The target is an Hpt domain-containing protein from Ramlibacter: MTQLPPVVPGLDIERGLRQCGGRTPLYQALLRLYLQHSGGFGAELRGALARGDRAAAARMAHTLKGSSAQVGATRIEQLAAELESALRGQARVDDTLAQLAQLEPALSALLAALAPHLAPD

The starting binder is a nanobody, numbered sequentially along its chain: QVQLQESGGGLVAAGGSLRLSCAASGNTDLIWIMGWYRQAPGKERELVASINVPGNTAYADSVKGRFTISRDNAKNTVYLAMASLKPEDTAVYYCAARNLDIANLGFPRGADYNYWGQGTQVTVSS

In silico complex, binder last:
């Protein structure tokens, strides 16, 4: 039996569920997709930067910002927004990599806290 | 598979009002965006209004202030309240629905929707 967890550190579940219209199956689907989609963010972003593709990196940050907002991961949302802004601006690659180094542990911690609650009974 | 069924179209005098409904049935748990498009004879299909599950909306400029989209989340039904209708609003109105895509949560600019209804005719007489 799969149920919404009462508390997940770093996740505002009440906001996330409200943004899904109170529809638990939809919010659970959103959380499963978030877990599946977001785990590779760091490696993919570094790859885009290594090949000089700042536009792709900015799109990746934009996507993480939007998906994080929707699930209720407000710190990840904020960090992704700052990274997106830097990538669309003229920030040096080293500065954007430093921002990523702050985001990655927070994202990893959130996904690790979330994963046990989305497995089937 | 999702089926969309429009209703509420018809003939109305200029200045009048209509309310369109679109009911989604089938495998509806993942629907994220529903909206209305219209196509007048000889014209391209164009956005009228869209609404997502959180309740955010988008409207074409030509209908802002006259049309209101709303959604009944419990019934997977979307409504389009049309007021101050003009002859240029005459078209076939199509309901559209898009599934949740966490990589692309925004409103599509074009007709990038997974499901479409068969349409309902709205005719506004001058």
């Amino acid at each position: 039996m799969t149920q919404l967890p009462p508390v997940v550190p770093g996740l505002d579940i009440e906001r996330g569920l409200r943004q899904c219209g109170g529809r638990t199956p939809l919010y659970q689907a959103l959380l499963r997709l978030y877990l599946q989609h977001s785990g590779g963010f760091g490696a993919e972003l570094r790859g885009a930067l290594a090949r000089g593709d700042r536009a792709a990196a900015a799109r990746m940050a934009h996507t993480l910002k939007g998906s994080s907002a929707q699930v209720g991961a407000t710190r990840i949302e904020q960090l992704a927004a700052e990274l997106e802004s830097a990538l669309r601006g003229q920030a040096r690659v080293d500065d954007t990599l430093a921002q990523l180094a702050q985001l990655e542990p927070a994202l990893s911690a959130l996904l690790a806290a979330l994963a046990p609650h989305l497995a089937p009974d | 598979q999702v089926q969309l069924q429009e209703s509420g179209g018809g003939l109305v005098a200029a200045g009048g009002s209509l309310r369109l409904s679109c009911a989604a049935s089938g495998n509806t748990d993942l629907i994220w965006i529903m909206g209305w498009y219209r196509q007048a004879p000889g014209k391209e299909r164009e956005l009228v209004a869209s609404i997502n599950v959180p309740g955010n909306t988008a409207y074409a400029d030509s209908v802002k202030g006259r049309f209101t989209i709303s959604r009944d989340n419990a019934k997977n039904t979307v409504y389009l309240a049309m007021a101050s209708l003009k002859p240029e609003d005459t078209a076939v109105y199509y309901c559209a629905a898009r599934n949740l895509d966490i990589a692309n949560l925004g409103f599509p600019r074009g007709a990038d929707y997974n499901y479409w209804g068969q349409g309902t005719q709205v005719t506004v007489s001058s």

The site is mostly helical, with a hydrophobic patch of target Leu26, Leu30 and Leu33 among more polar residues. Initially, the binder's Trp32 (CDR1) and Val53 (CDR2) rest against target Cys20 and Leu26, while its Leu100 and Ile102 (CDR3) cover target Leu30 and Leu33.

All structures and outcomes here are computed predictions, not measurements. Each step changes the parent, meaning the best design so far.

## Step 1: Three valines

Is binding stronger or weaker with Thr28Val + Pro54Val + Leu105Val? Weaker, the prediction says. In the parent, Thr28 makes a backbone hydrogen bond to target Arg23, Pro54 meets target Gln19, and Leu105 meets target Gln70. The variant has no reliable pose, so which contact suffers is unclear.

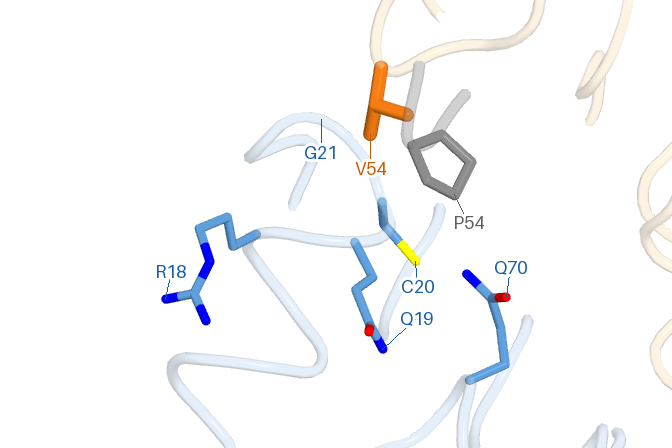
Pro54Val near target Gln19 and Cys20, with the old side chain gray, the new one orange and target residues blue. Only one of the repeated predictions is pictured each time, with dashes for its possible hydrogen bonds; the description keeps to bonds found in a majority of the models.

## Step 2: A lysine in CDR2

Does Asp29Gln + Val53Lys + Ala103Thr gain or lose affinity? It loses much of its predicted affinity. Asp29 and Ala103 only graze the target, whereas Val53 sits against target Cys20 and Leu26. No dependable pose emerges, but lysine plausibly suits that greasy spot poorly, especially near the positive target Arg23.

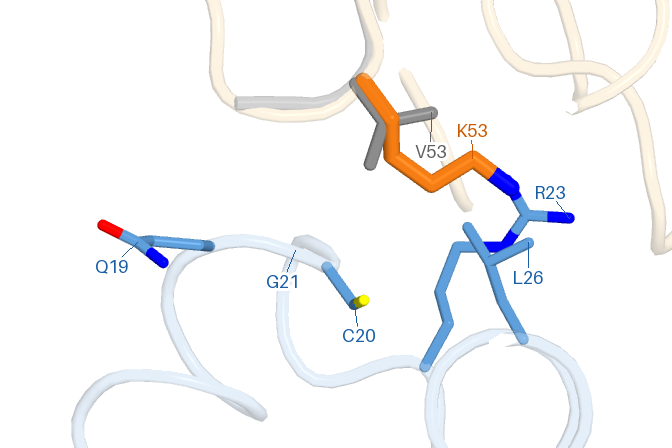
Val53Lys laid onto the parent's pose, near target Cys20, Arg23 and Leu26.

## Step 3: Serine at 102

Does Pro54Leu + Ile102Ser + Leu105Val make the binder less sticky? Yes, far less in the prediction. The parent's Ile102 reaches target Leu30, Leu33, Tyr34, His37 and Ser67. Small, polar serine probably cannot fill that space, though the variant's placement is uncertain and the other changes may contribute.

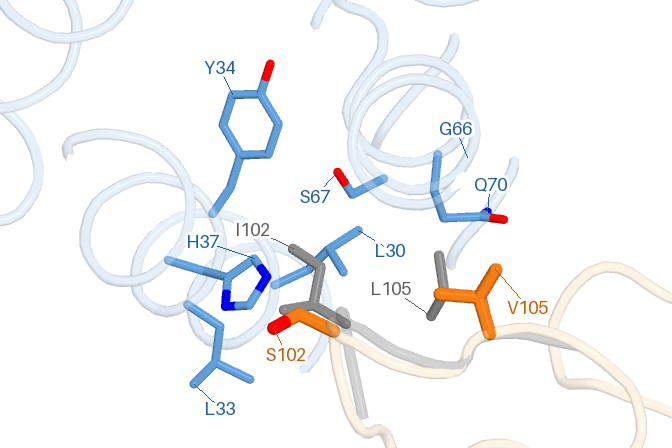
Ile102Ser + Leu105Val laid onto the parent's pose, near target Leu33, His37 and Gln70.

## Step 4: Aliphatic changes in CDR3

Does binding get worse or better with Asn99Leu + Leu100Ile + Ala103Leu? It is predicted to get better, and this becomes the parent. Ile100 keeps target Leu30 and trades target Ala29 and Leu33 for Leu26. Where Ala103 only brushed target Thr63, the longer Leu103 rests on target His37.

Binder Asp29 also settles against target Pro25, while position 99 still makes no lasting contact. A better hydrophobic fit may explain the gain, but no single change can claim it.

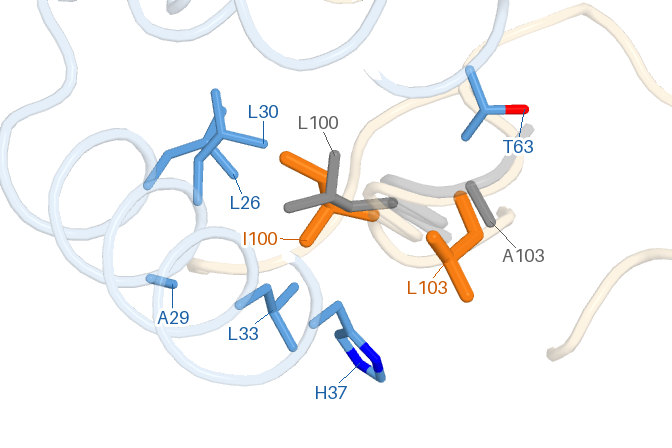
Leu100Ile + Ala103Leu beside target Leu26, Leu30 and His37.

## Step 5: Two aromatic rings

Stronger or weaker with Asp29Met + Leu30Phe + Leu105Tyr? Modelled binding is far weaker. In the parent, Asp29 touches target Pro25, binder Leu30 skims target Leu26 and Ala29, and Leu105 meets target Gln70. The rings may be too bulky, though there is no trustworthy pose to check.

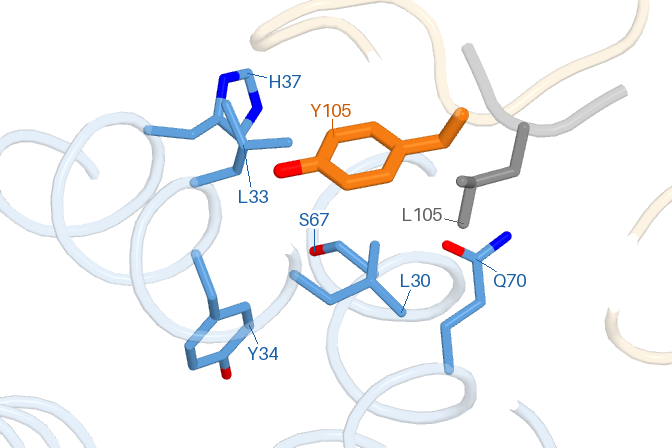
Leu105Tyr with target Leu30, Ser67 and Gln70.

## Step 6: Proline in CDR2

Is affinity gained or lost with Ile31Asn + Val53Pro + Ile100Leu? A large loss is predicted. The changes affect Val53 and Ile100, which both lean on target Leu26, and Ile31, which grazes it. Proline could also distort CDR2, but the variant cannot be placed with confidence.

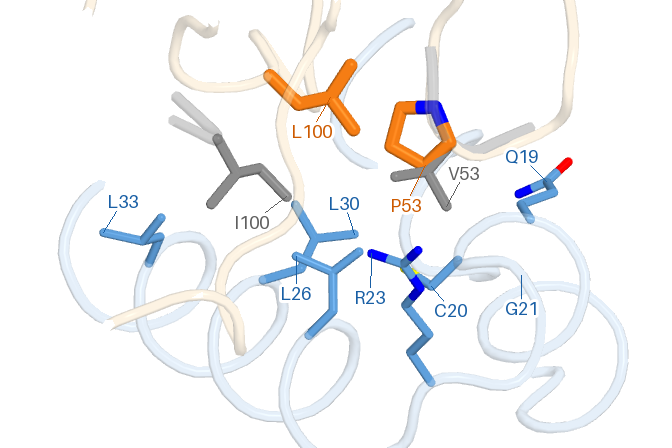
Val53Pro + Ile100Leu laid onto the parent's pose, near target Cys20, Leu26 and Leu30.

## Step 7: Tyrosine for tryptophan

Is the binder less sticky with Ile31Met + Trp32Tyr + Leu103Ile? No, it is computed to be about equally sticky, and the parent stays. Tyr32 keeps target Leu26, gives up target Gln70 and hydrogen-bonds to the backbone of target Gln19. Ile103 still meets target His37, and Met31 stays marginal. Binder Leu105 gains target Gln19 and Leu30 as Asp29 loses target Pro25, so the effects may cancel.

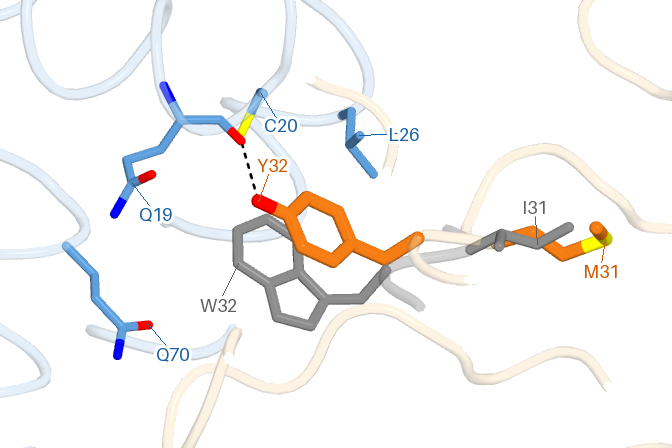
Trp32Tyr + Ile31Met near target Gln19, Leu26 and Gln70.

## Step 8: Asparagine at 53

Worse or better with Val53Asn + Ile102Leu + Leu103Ala? Predicted binding is far worse, with no convincing pose. Asparagine brings a polar amide where valine met target Cys20 and Leu26, and leucine moves the branch point of the extensively packed Ile102. Either could hurt, and the effect of shortening Leu103 beside target His37 cannot be separated out.

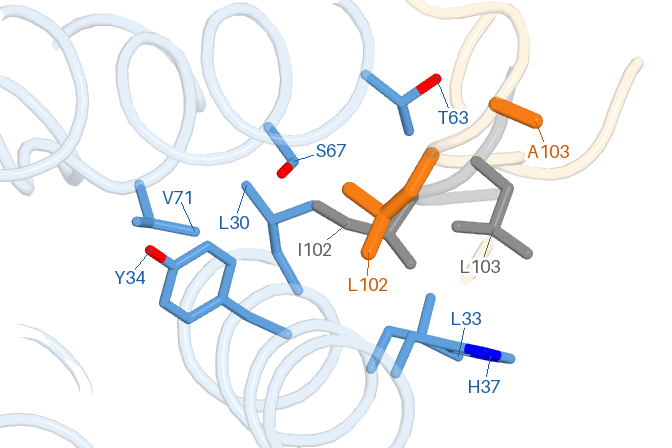
Ile102Leu + Leu103Ala with target Leu33, Tyr34 and His37.

## Step 9: Methionine at 105

Does Asp29Asn + Ile31Val + Leu105Met bind more strongly or more weakly? Neither: predicted binding is about equal, so the parent stays. Asn29 still meets target Pro25, and Val31 remains peripheral. Met105 keeps target Gln70 and adds target Leu30, suggesting that a flexible hydrophobic chain fits here.

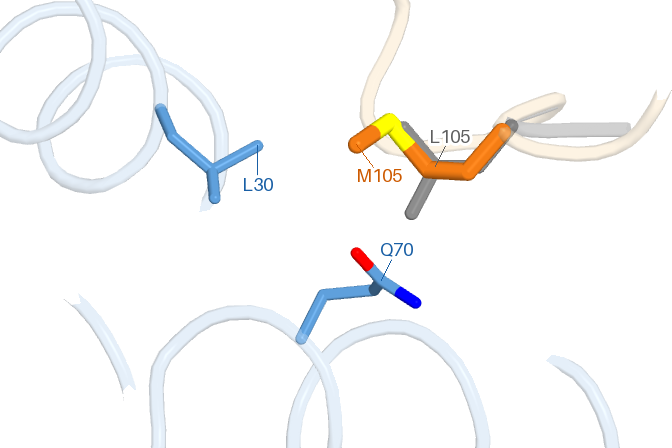
Leu105Met beside target Leu30 and Gln70.

## Step 10: Tyrosine at 102

Does Ile100Leu + Ile102Tyr + Asn104Arg gain or lose affinity? It loses modelled affinity. Tyr102 hydrogen-bonds to target Ser67 but lets go of target Leu30, and binder Leu103 comes off target His37. Leu100 adds target Ala29 and Leu33, while Arg104 finds no steady partner. The new contacts apparently do not make up for the disturbed packing.

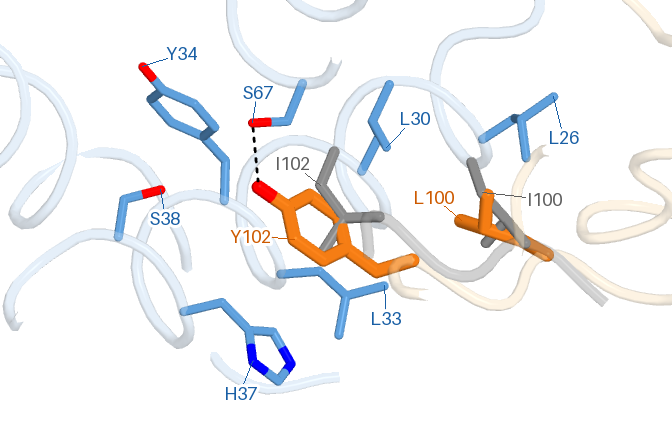
Ile102Tyr + Ile100Leu near target Leu30, His37 and Ser67.

## Step 11: Hydrophobic swaps

Does Ile31Val + Ile102Leu + Leu105Phe reduce stickiness? Yes, a steep drop is predicted, and the pose is unresolved. Val31 was tolerated in step 9, so suspicion falls on reshaping Ile102 against target Leu30 and Leu33, or enlarging Leu105 beside target Gln70. Hydrophobicity alone seems insufficient.

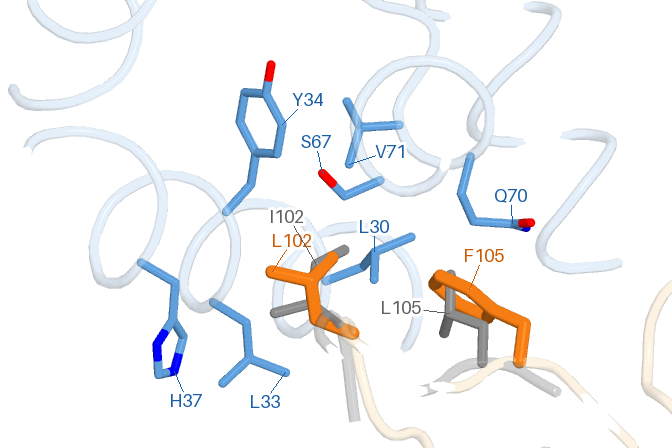
Ile102Leu + Leu105Phe with target Leu30, Leu33 and Gln70.

## Step 12: Changing two aspartates

Is binding worse or better with Asp29Glu + Asp101Gly + Leu103Ala? Better, by prediction, and this becomes the parent. Glu29 keeps target Pro25, Gly101 lightly touches target Leu33 where aspartate had no steady contact, and Ala103 gives up target His37.

Elsewhere, binder Leu30 gains target Pro25, Val53 trades target Cys20 for Arg23, and Leu105 gains target Leu30, while Trp32 loosens from target Leu26 and Gln70. Glycine may let CDR3 resettle while removing a charge near the hydrophobic patch, though its effect is not isolated.

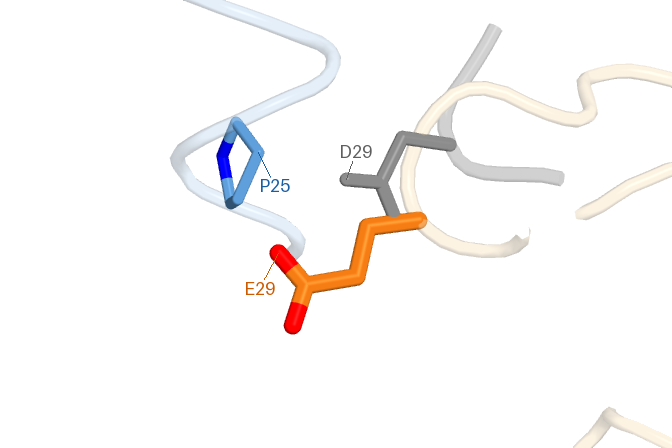
Asp29Glu beside target Pro25.

## Step 13: Replacing two aromatics

Stronger or weaker with Trp32Asn + Asn104Thr + Phe107Leu? Computed binding is far weaker. The parent's Phe107 lies against target His37 and Thr63, whereas Trp32 and Asn104 make only glancing contacts. Losing the rings may cost packing or loop support, but no reliable pose confirms either.

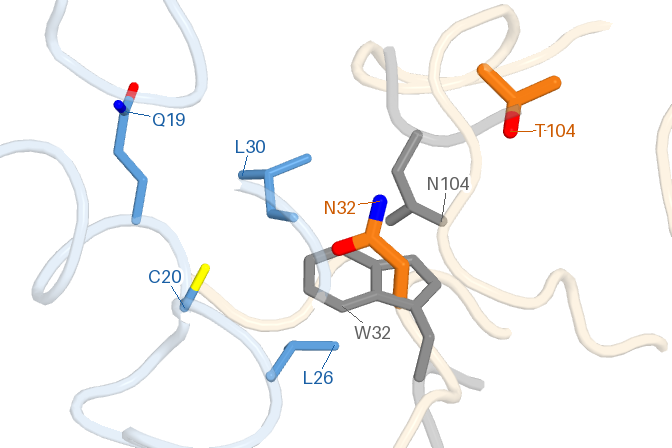
Trp32Asn + Asn104Thr near target Gln19, Leu26 and Leu30.

## Step 14: Glycine and proline

Is affinity gained or lost with Thr28Gly + Ile102Val + Gly106Pro? The expected loss is large, and the variant's placement is uncertain. Thr28 has no lasting contact in this parent. Valine shortens Ile102 where it meets target His37, and proline may forbid a bend that Gly106 allows near target Thr63.

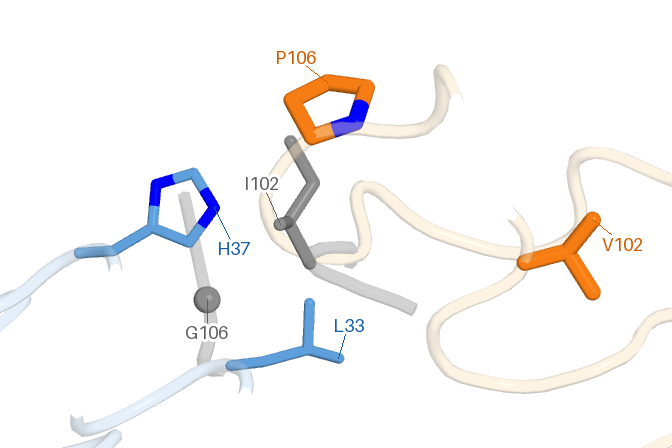
Ile102Val + Gly106Pro laid onto the parent's pose, near target Leu33 and His37.

## Step 15: Revisiting 100 and 101

Does Ile100Leu + Gly101Asp + Asn104Leu leave the binder less sticky? Yes, far less in the prediction. Leu100 adds target Ala29 and Leu33, Asp101 still skims target Leu33, and Leu104 has no steady partner. Binder Trp32, Val53 and Ile102 regain earlier contacts, but binder Leu30 loses target Pro25 and Val53 loses target Arg23. These contacts do not readily explain so large a drop.

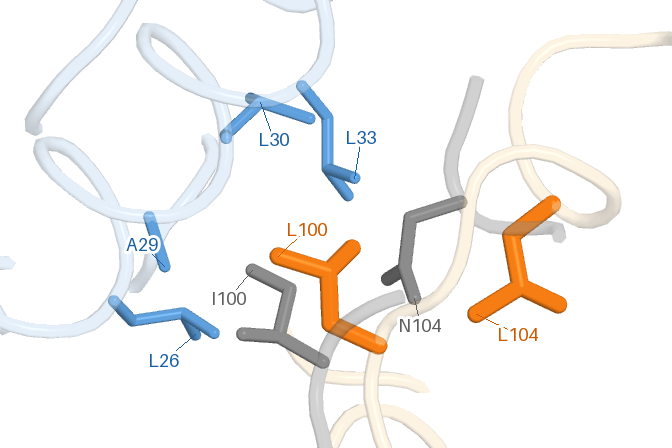
Ile100Leu + Asn104Leu with target Leu26, Ala29, Leu30 and Leu33.

## Step 16: A change in each loop

Does binding get worse or better with Leu30Phe + Val53Ser + Leu105Asn? Far worse, according to the prediction. In the parent, binder Leu30 meets target Pro25, Val53 meets target Arg23 and Leu26, and Leu105 nestles among target Leu30, Leu33, Tyr34 and Ser67. The polar replacements probably forfeit hydrophobic packing, although no dependable pose shows this.

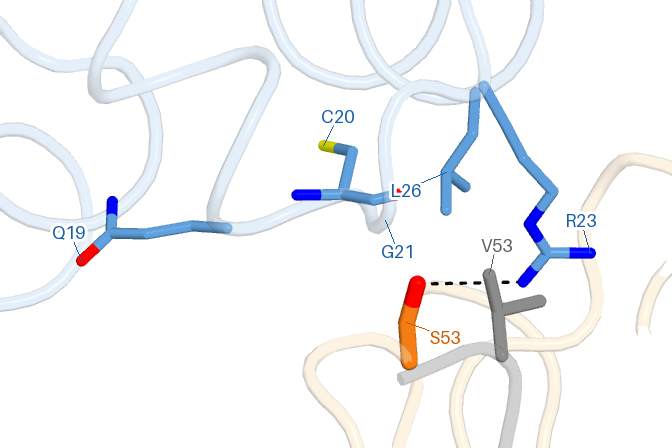
Val53Ser near target Cys20, Arg23 and Leu26.

## What this target wants

The best design comes from step 12: QVQLQESGGGLVAAGGSLRLSCAASGNTELIWIMGWYRQAPGKERELVASINVPGNTAYADSVKGRFTISRDNAKNTVYLAMASLKPEDTAVYYCAARLIGIANLGFPRGADYNYWGQGTQVTVSS

It carries Asp29Glu + Asn99Leu + Leu100Ile + Asp101Gly and is predicted to bind far better than the start, with moderate confidence in its interface.

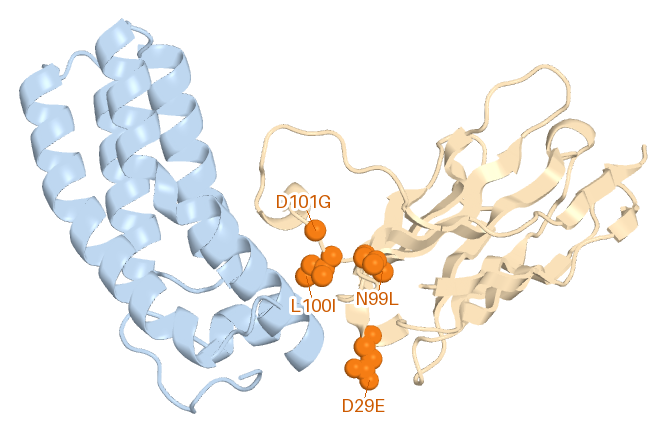
The final complex, with the target pale blue, the binder pale orange and side chains that differ from the start as orange spheres.

The predictions favor a precisely shaped hydrophobic CDR3: Ile100 on target Leu26 and Leu30, Ile102 and Phe107 on target His37, and Leu105 against target Leu30, Leu33 and Tyr34. Glycine at 101 accompanies the best fit, and position 103 can stay small. Outside CDR3, they favor a compact, nonpolar Val53 on target Leu26, with binder Glu29 and Leu30 against target Pro25. Tyr32 and Met105 appear tolerated in an earlier parent.

Because the changes come in groups, the warnings are inferences. Every variant that replaces Val53 or Ile102, returns position 100 to leucine, or puts phenylalanine at binder position 30 has weaker predicted binding. So does each with valine, asparagine or an aromatic ring at 105. On this surface, the predictions favor matching side-chain shape over simply adding bulk or contacts.